User: The target is a hemerythrin-like metal-binding protein from Candidatus Sulfopaludibacter sp. SbA4.

Target sequence: MITETEKHVIFPWRDAYSVGMPEIDNQHKGLIRLINELQSAMMEGNGKNVLAGIMDDLVRYTESHFAFEEAMMRKRGYSQLAAHSAEHKRLTGQVCELRDKFRGGKVTISMEVMKFLKDWLADHILNRDQAYAKELNGR

Starting nanobody, numbered sequentially along the chain: EVQLVESGGGLVQAGGSLRLSCVASGITIGYTTRAWYRQPPGNERDWVATIKYDKITYADSVKGRFTVSRDNAKNTLYLQMNSLEPEDTATYYCWDYINEIWGQGTLVTVSS

This is the structural model for those sequences.
């Protein structure tokens, strides 16, 4: 049975994260679910291979999501696309580096890492993604 | 675009076996939560099995007869169904927790 119950998640969805675009909001929820699944796997004592697999999923989902956002921003003529894309490259680099350091045994998945991932995504959504939402939804 | 496509359904006699496949596109099937459900004719969808990382759980009605596995190289989730009974007749769906999406389903008919 798959439960949808939010018991003890580090990163619950908040209405403030919505950008008013259902497809984007669903992808943001997917990223949040991946971060929460990584925390759950860590708390359940899963080994390196499971945690690395979830990290790989997070990196792939991030790349796909950023590509989807950039295509939407390009199609709709978002005025700050270049700056937003540069931010996406920086954020992708951060999560890729974390995954690589974890696979190389240089970091462990800890509550500090989980807080970093939460802030990494939430700050981008609340600052950069809201900017395109204000411009594009106001049209 | 993330899609799930089930296959492998068909007509089989009671006591027989079938192997269902769920192929994902637009996302890599990895270690995150996936599930099998089934919908008997005229009924609601019933949970069959869940795979979460390397942990697999089954509904009591299928335990010991059905086995879930995955092949990440093929981006595919499997449901091996053995000792099939007429009450196993249903459309079988796979489900992805991360994207909250369903496949189109594959029909399994078990004749007596």
């Amino acid at each position: 049975m798959i439960t949808e119950t939010e018991k003890h998640v580090i990163f619950p969805w908040r209405d403030a994260y919505s950008v008013g675009m259902p497809e984007i909001d669903n992808q943001h929820k997917g990223l949040i679910r991946l971060i929460n699944e990584l925390q759950s796997a860590m708390m359940e004592g899963n080994g390196k291979n499971v945690l690395a697999g979830i990290m790989d999923d997070l990196v792939r989902y991030t790349e796909s999501h950023f590509a989807f956002e950039e295509a939407m921003m390009r199609k709709r003529g978002y005025s700050q696309l270049a700056a937003h894309s540069a931010e996406h490259k920086r954020l992708t680099g951060q999560v890729c580096e974390l995954r690589d350091k974890f696979r190389g045994g240089k970091v462990t998945i800890s509550m500090e890492v989980m807080k970093f991932l939460k802030d990494w995504l939430a700050d981008h959504i609340l600052n950069r993604d809201q900017a395109y939402a204000k411009e594009l939804n106001g049209r | 675009e993330v899609q799930l496509v089930e296959s492998g359904g068909g007509l089989v006699q009671a006591g027989g076996s079938l192997r269902l496949s769920c192929v994902a596109s637009g996302i890599t099937i990895g270690y995150t939560t996936r599930a099998w459900y089934r919908q008997p004719p005229g009924n609601e969808r019933d949970w069959v099995a869940t795979i979460k990382y390397d942990k697999i759980t089954y509904a009591d009605s299928v335990k010991g007869r059905f086995t879930v596995s995955r092949d990440n190289a093929k981006n595919t989730l499997y449901l091996q169904m053995n000792s099939l009974e007429p009450e196993d007749t249903a459309t079988y769906y796979c489900w992805d927790y991360i994207n909250e999406i369903w496949g189109q389903g594959t029909l399994v008919t078990v004749s007596s």

Expert: All structures and binding effects discussed here are predicted by computer rather than measured in a laboratory.

User: What does Y31K do in the nanobody's CDR1?

Expert: It is predicted to be harmful, so the parent sequence stays. The tyrosine lies against target V50 and G53, and its backbone hydrogen-bonds to target D57. Lysine only grazes D57, and several nearby contacts with target E37 disappear. A flexible, charged chain probably covers this nonpolar patch less well than a ring.

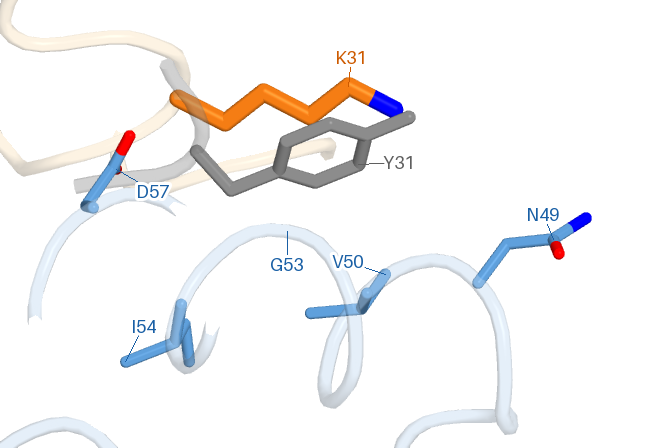
Binder change Y31K near target V50, G53 and D57, with the old side chain gray, the new one orange and target residues blue. The close-ups each come from a single predicted structure, whose polar contacts are dashed; the discussion ignores those that don't recur across predictions.

User: What about T57K/N99R?

Expert: This variant is predicted to bind better and becomes the parent sequence. In CDR3, arginine trades asparagine's hydrogen bond to target Y61 for packing against it, which suits a long side chain beside an aromatic ring. Position 57 in CDR2 has no lasting contact either way. Binder T28 and K52 gain hydrogen bonds to target D57 and T5, respectively, though Y31 loses its bond to D57. Neither change can be credited alone.

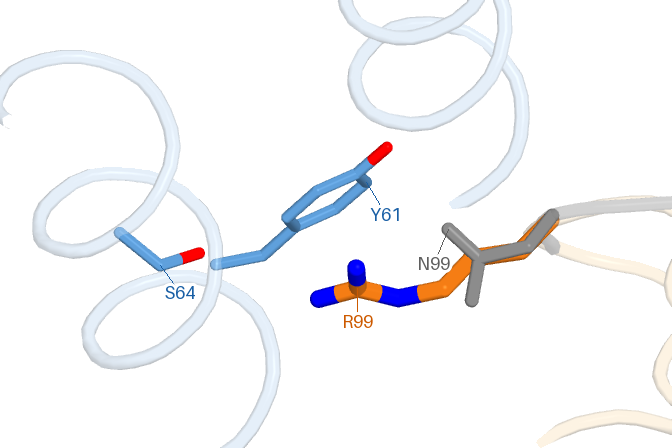
Binder change N99R beside target Y61 and S64.

User: How does Y31V/T50S compare with that?

Expert: It is predicted to bind worse. Valine touches target G53 instead of V50, while serine in CDR2 gives up threonine's packing against target I2 and just brushes M1. Binder T28 also loses its hydrogen bonds. Both side chains shrink, which may leave nonpolar surface uncovered.

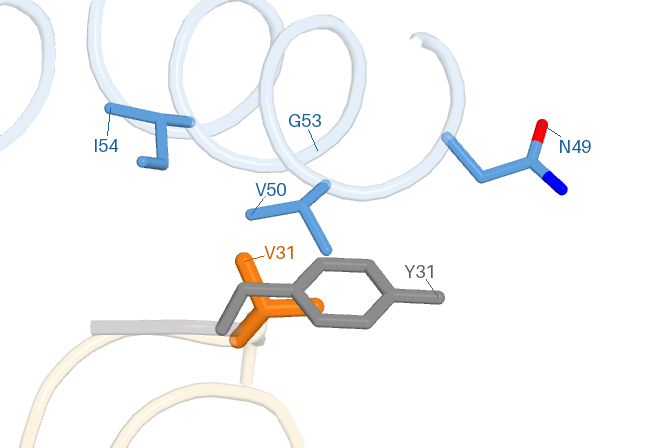
Binder change Y31V near target N49, V50, G53 and I54.

User: And T28E/K52T?

Expert: Together they are predicted to be harmful. Glutamate in CDR1 forms a salt bridge with target R60, replacing threonine's hydrogen bonds to D57 and R60. In CDR2, shortening K52 removes its salt bridge to target E44 and its hydrogen bond to T5. The new charge pair apparently does not repay those losses.

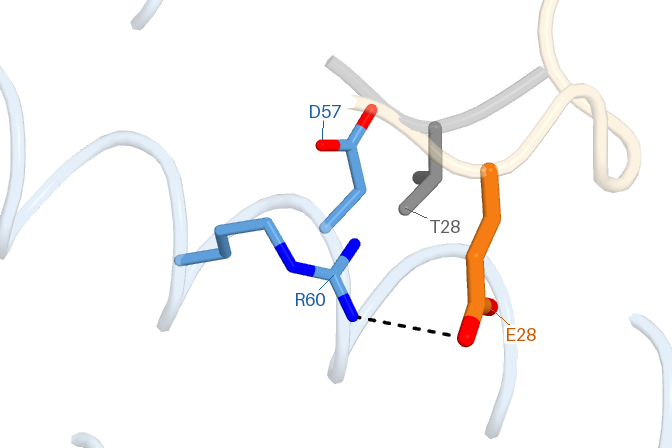
Binder change T28E beside target D57 and R60.

User: What happens with I29V/D54Y/I56R?

Expert: The combination is predicted to be helpful, and it is the new parent sequence. In CDR2, D54 hardly reaches target N46, whereas tyrosine rests against V50. Positions 29 and 56 make no consistent contact before or after, and binder T32 gains packing with target E37 and I54. Extra nonpolar coverage from Y54 is a plausible reason, but it is not tested separately.

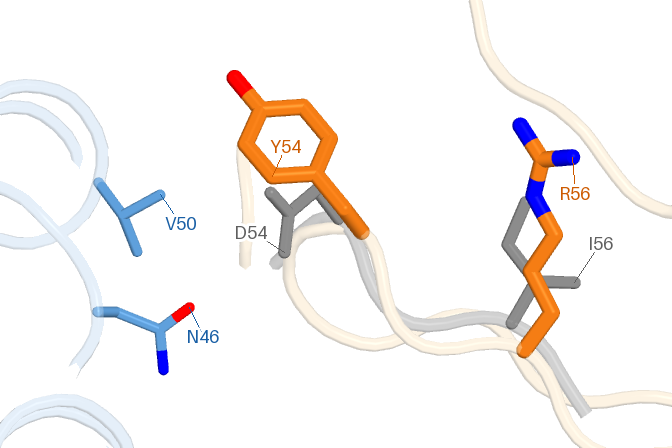
Binder changes D54Y and I56R, with target N46 and V50.

User: What is the effect of R99I?

Expert: The variant is predicted to bind far worse. Arginine leans on target Y61, but isoleucine keeps no contact, and binder T33 loses its hydrogen bonds to target E37. Isoleucine probably lacks both arginine's reach and the polar group with which the original asparagine engages Y61.

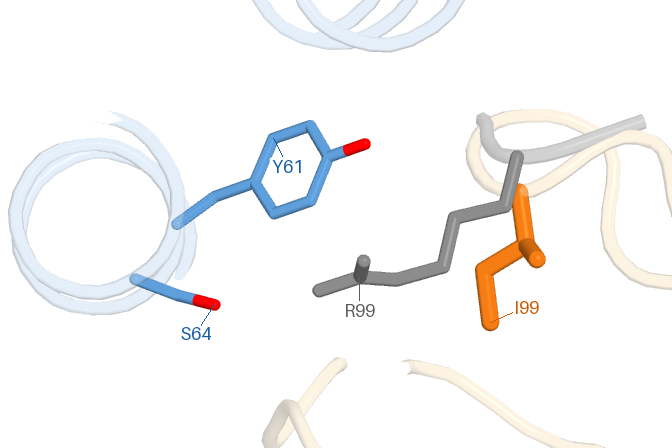
Binder change R99I near target Y61 and S64.

User: How about Y97V, also in CDR3?

Expert: That change is predicted to be very harmful. Y97 lies against target E6, R33 and E37 and hydrogen-bonds to E6. With valine, the nanobody cannot be placed reliably, so its contacts are unknown. A small branched side chain likely cannot span the same surface.

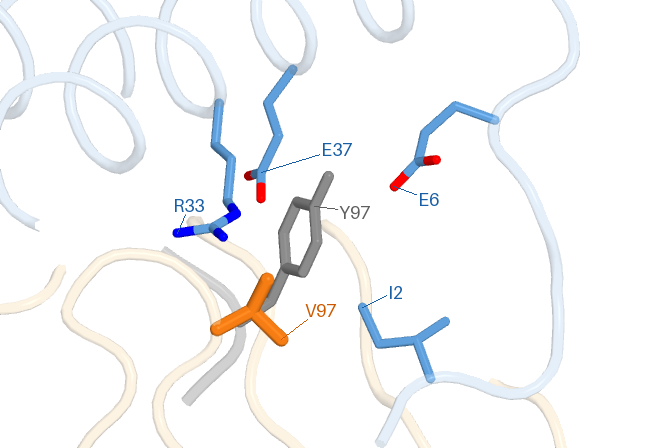
Binder change Y97V with target I2, E6, R33 and E37.

User: What does Y31W/T50I/Y53N give?

Expert: A variant predicted to bind worse. W31 and I50 preserve the contacts with target V50 and I2, respectively. In CDR2, N53 still touches target N46 and V50 but loses tyrosine's packing and hydrogen bond with A41. Binder K52 gains polar contacts, yet losing the ring at 53 may outweigh them; the individual effects are unresolved.

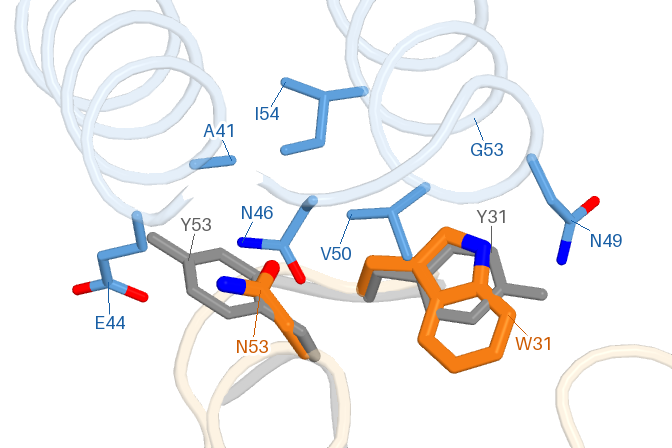
Binder changes Y53N and Y31W near target A41, N46 and V50.

User: And Y31L/Y53H/R99L?

Expert: These are predicted to be strongly harmful together, and no dependable binding arrangement emerges. They replace side chains that meet the target at V50 (Y31), at A41, N46 and V50 (Y53), and at Y61 (R99). The earlier R99I result makes L99 a suspect, but any of them could contribute.

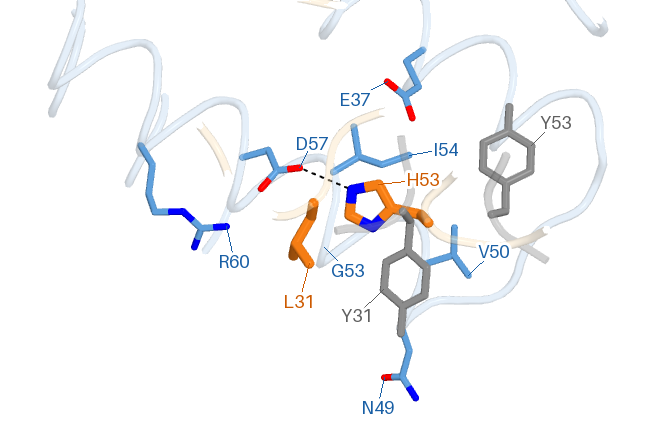
Binder changes Y53H and Y31L near target E37, V50, I54 and D57.

User: What about Y53F alone?

Expert: It is predicted to bind better, and the parent sequence now carries F53. Removing the hydroxyl sacrifices a hydrogen bond to the backbone of target A41. However, the ring keeps A41, N46 and V50 and adds target E37, S40, E44 and I54, while binder K52 gains a hydrogen bond to S40. Phenylalanine seems to settle more fully into this partly hydrophobic pocket.

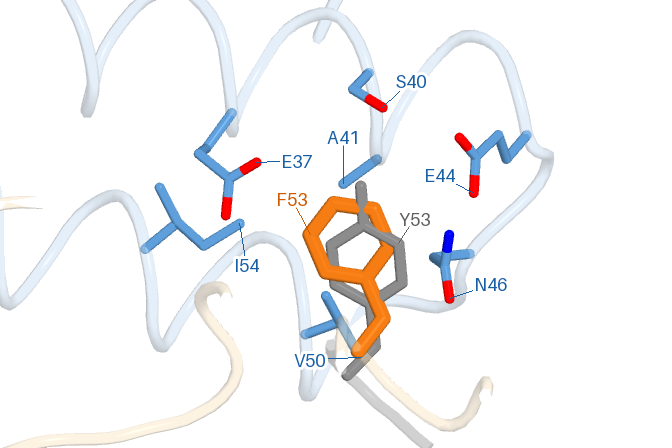
Binder change Y53F among target E37, S40, A41, E44, N46, V50 and I54.

User: How does T50W/F53P fare?

Expert: It is predicted to bind much worse. Tryptophan turns a glancing contact with target I2 into real packing, but proline only skims the pocket that F53 fills. Binder K52 also loses its links to target E37 and S40. Proline's small size and constrained backbone are the likelier problem.

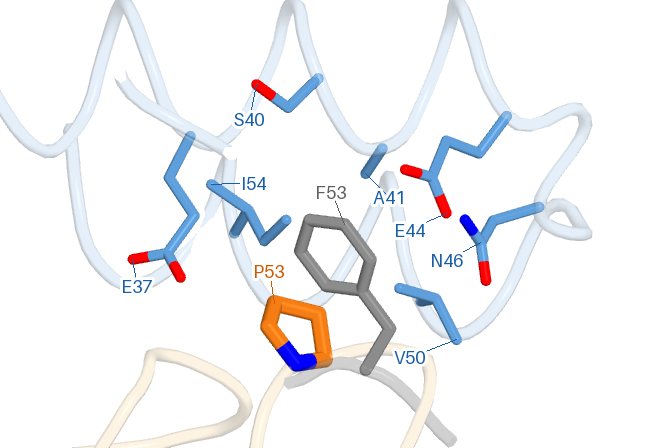
Binder change F53P with target E37, A41, N46, V50 and I54.

User: What does Y97F/I98L do?

Expert: The pair is predicted to be severely harmful, leaving the binding position uncertain. In the parent sequence, Y97 touches target I2, R33 and E37. Its CDR3 neighbor I98 nestles among target G30, R33, L34 and Y61, with a backbone hydrogen bond to R33. The missing hydroxyl, the altered branching or both could matter.

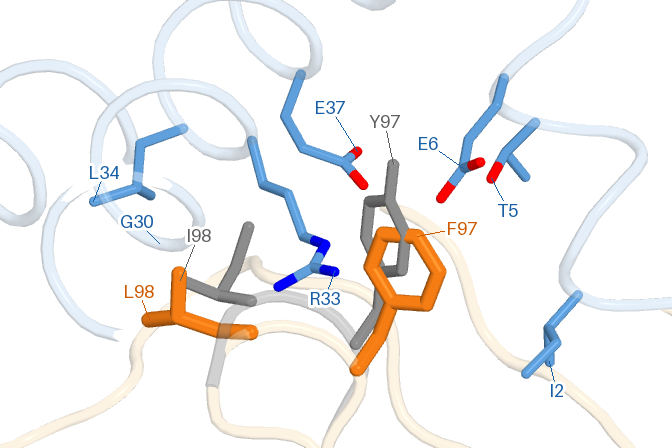
Binder changes I98L and Y97F near target I2, R33, L34 and E37.

User: And T32V/F53Y?

Expert: This one is predicted to bind worse. Valine in CDR1 keeps threonine's contacts with target E37 and I54. Tyrosine regains the hydrogen bond to target A41 but loses E37 and I54 packing. That agrees with the earlier preference for phenylalanine, though V32 may also contribute.

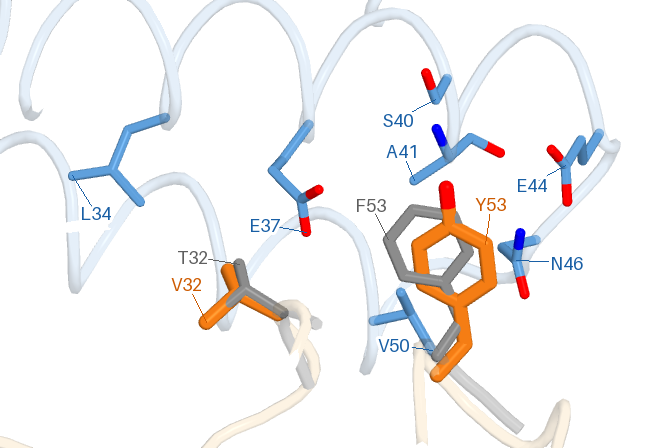
Binder changes F53Y and T32V near target E37, A41 and V50.

User: What happens with Y54F/Y97E?

Expert: Binding is predicted to be far worse, with no trustworthy model of the complex. F54 retains a ring where tyrosine meets target V50. E97 is more drastic, swapping the ring beside target I2, R33 and E37 for a negative charge. Lost packing and repulsion from E37 are possible causes.

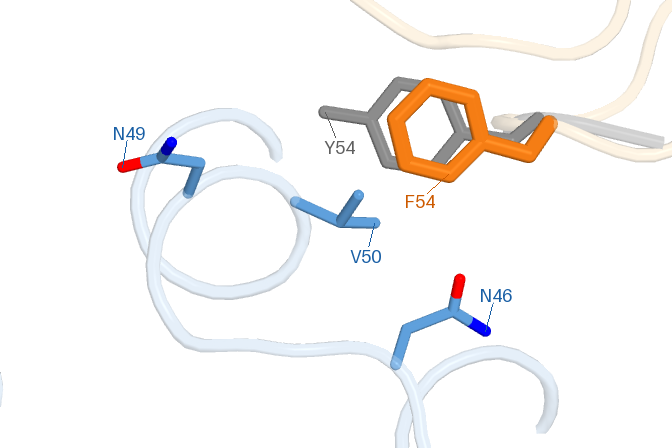
Binder change Y54F near target N46, N49 and V50, with the variant laid onto the parent sequence's pose.

User: What about T50L?

Expert: It is predicted to be harmless but no real improvement, so T50 stays. Threonine lightly touches target M1 and I2, and leucine sits more firmly against I2. That hydrophobic match appears to add little here.

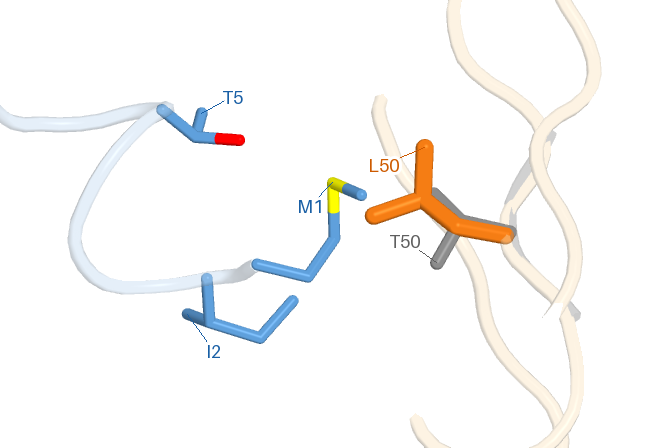
Binder change T50L beside target M1, I2 and T5.

User: How does F53R/R99N turn out?

Expert: It is predicted to bind far worse, and the nanobody shifts on the target. R53 forms salt bridges with target E37 and D57 but keeps only I54 of phenylalanine's packing partners. N99 hydrogen-bonds to target Y61 and N26 instead of packing, and binder Y31 leaves target N49 and V50. The new polar contacts seem a poor substitute for a filled pocket.

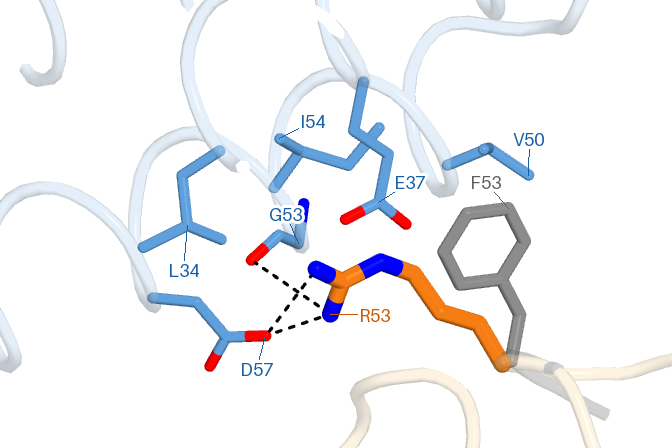
Binder change F53R near target E37, I54 and D57, with the old binder laid onto the new pose.

User: And Y54W/I98L?

Expert: The changes are predicted to be highly harmful, and the complex cannot be modelled with confidence. Tryptophan enlarges the ring next to target V50, while leucine reshapes the side chain among target G30, R33, L34 and Y61. Both variants containing I98L fare badly, suggesting that isoleucine's shape matters, although neither isolates it.

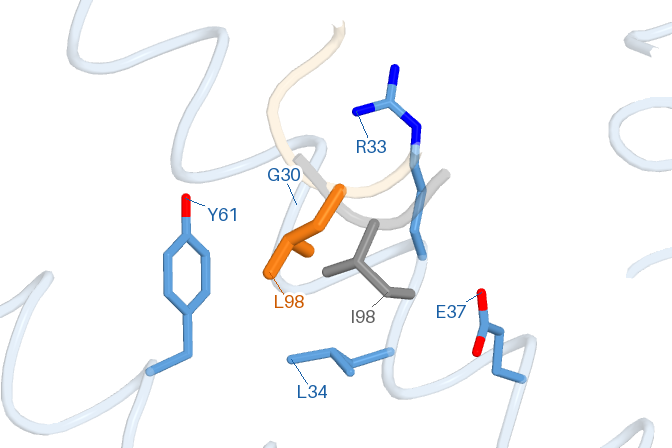
Binder change I98L among target G30, R33, L34, E37 and Y61.

User: What does T28W/T33Y do?

Expert: This variant is predicted to bind much worse, with no clear placement on the target. In CDR1, T28 rests against target R60, and T33 hydrogen-bonds to target E37 through both backbone and side chain. Large rings may crowd the interface or disrupt those bonds.

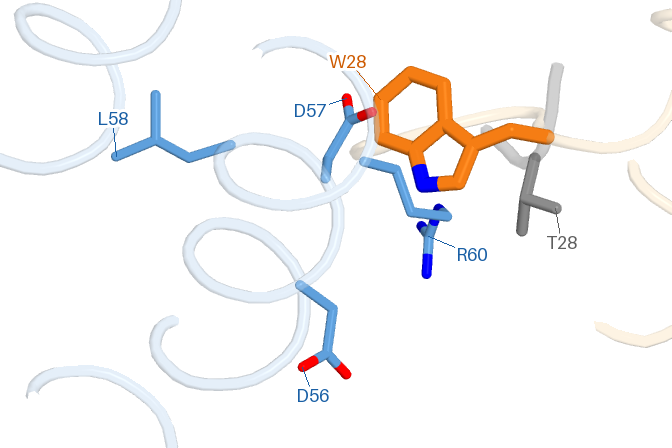
Binder change T28W near target D57 and R60, with the variant laid onto the parent sequence's pose.

User: Which design is best overall?

Expert: The one carrying I29V/Y53F/D54Y/I56R/T57K/N99R. It is predicted to bind far better than the starting nanobody, and its interface is modelled with confidence.

Final sequence: EVQLVESGGGLVQAGGSLRLSCVASGITVGYTTRAWYRQPPGNERDWVATIKFYKRKYADSVKGRFTVSRDNAKNTLYLQMNSLEPEDTATYYCWDYIREIWGQGTLVTVSS

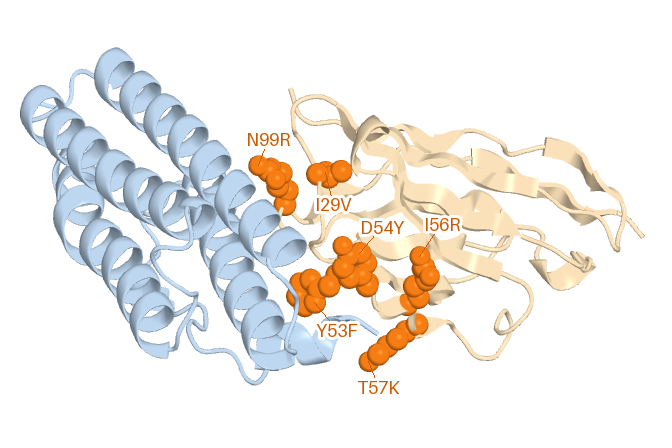
The final complex, with the target pale blue, the binder pale orange and side chains that differ from the start as orange spheres.

User: What does this target want from a binder?

Expert: The predictions favor close packing against its helices, supported by polar contacts. The pocket around target A41, V50 and I54 prefers phenylalanine at binder position 53, with tyrosines at 31 and 54 covering V50. In CDR3, the favored set is aromatic Y97 against target I2, R33 and E37, branched I98 beside L34, and long R99 against Y61.

The best model also keeps small threonines at 28, 32 and 33, the last hydrogen-bonding to target E37. Binder K52, K55 and E100 form salt bridges with target E37, E44 and R33, respectively, while W47 and W95 cover target M1 and I2. Of these, K55, E100 and the tryptophans are never varied. Position 50 accepts threonine or leucine.

The predictions argue against lysine at 31, valine at 97 and isoleucine at 99. With less certainty, because the changes come in groups, they also discourage small or charged residues at 53, leucine at 98, bulky rings at 28 and 33, and giving up established packing to gain a salt bridge.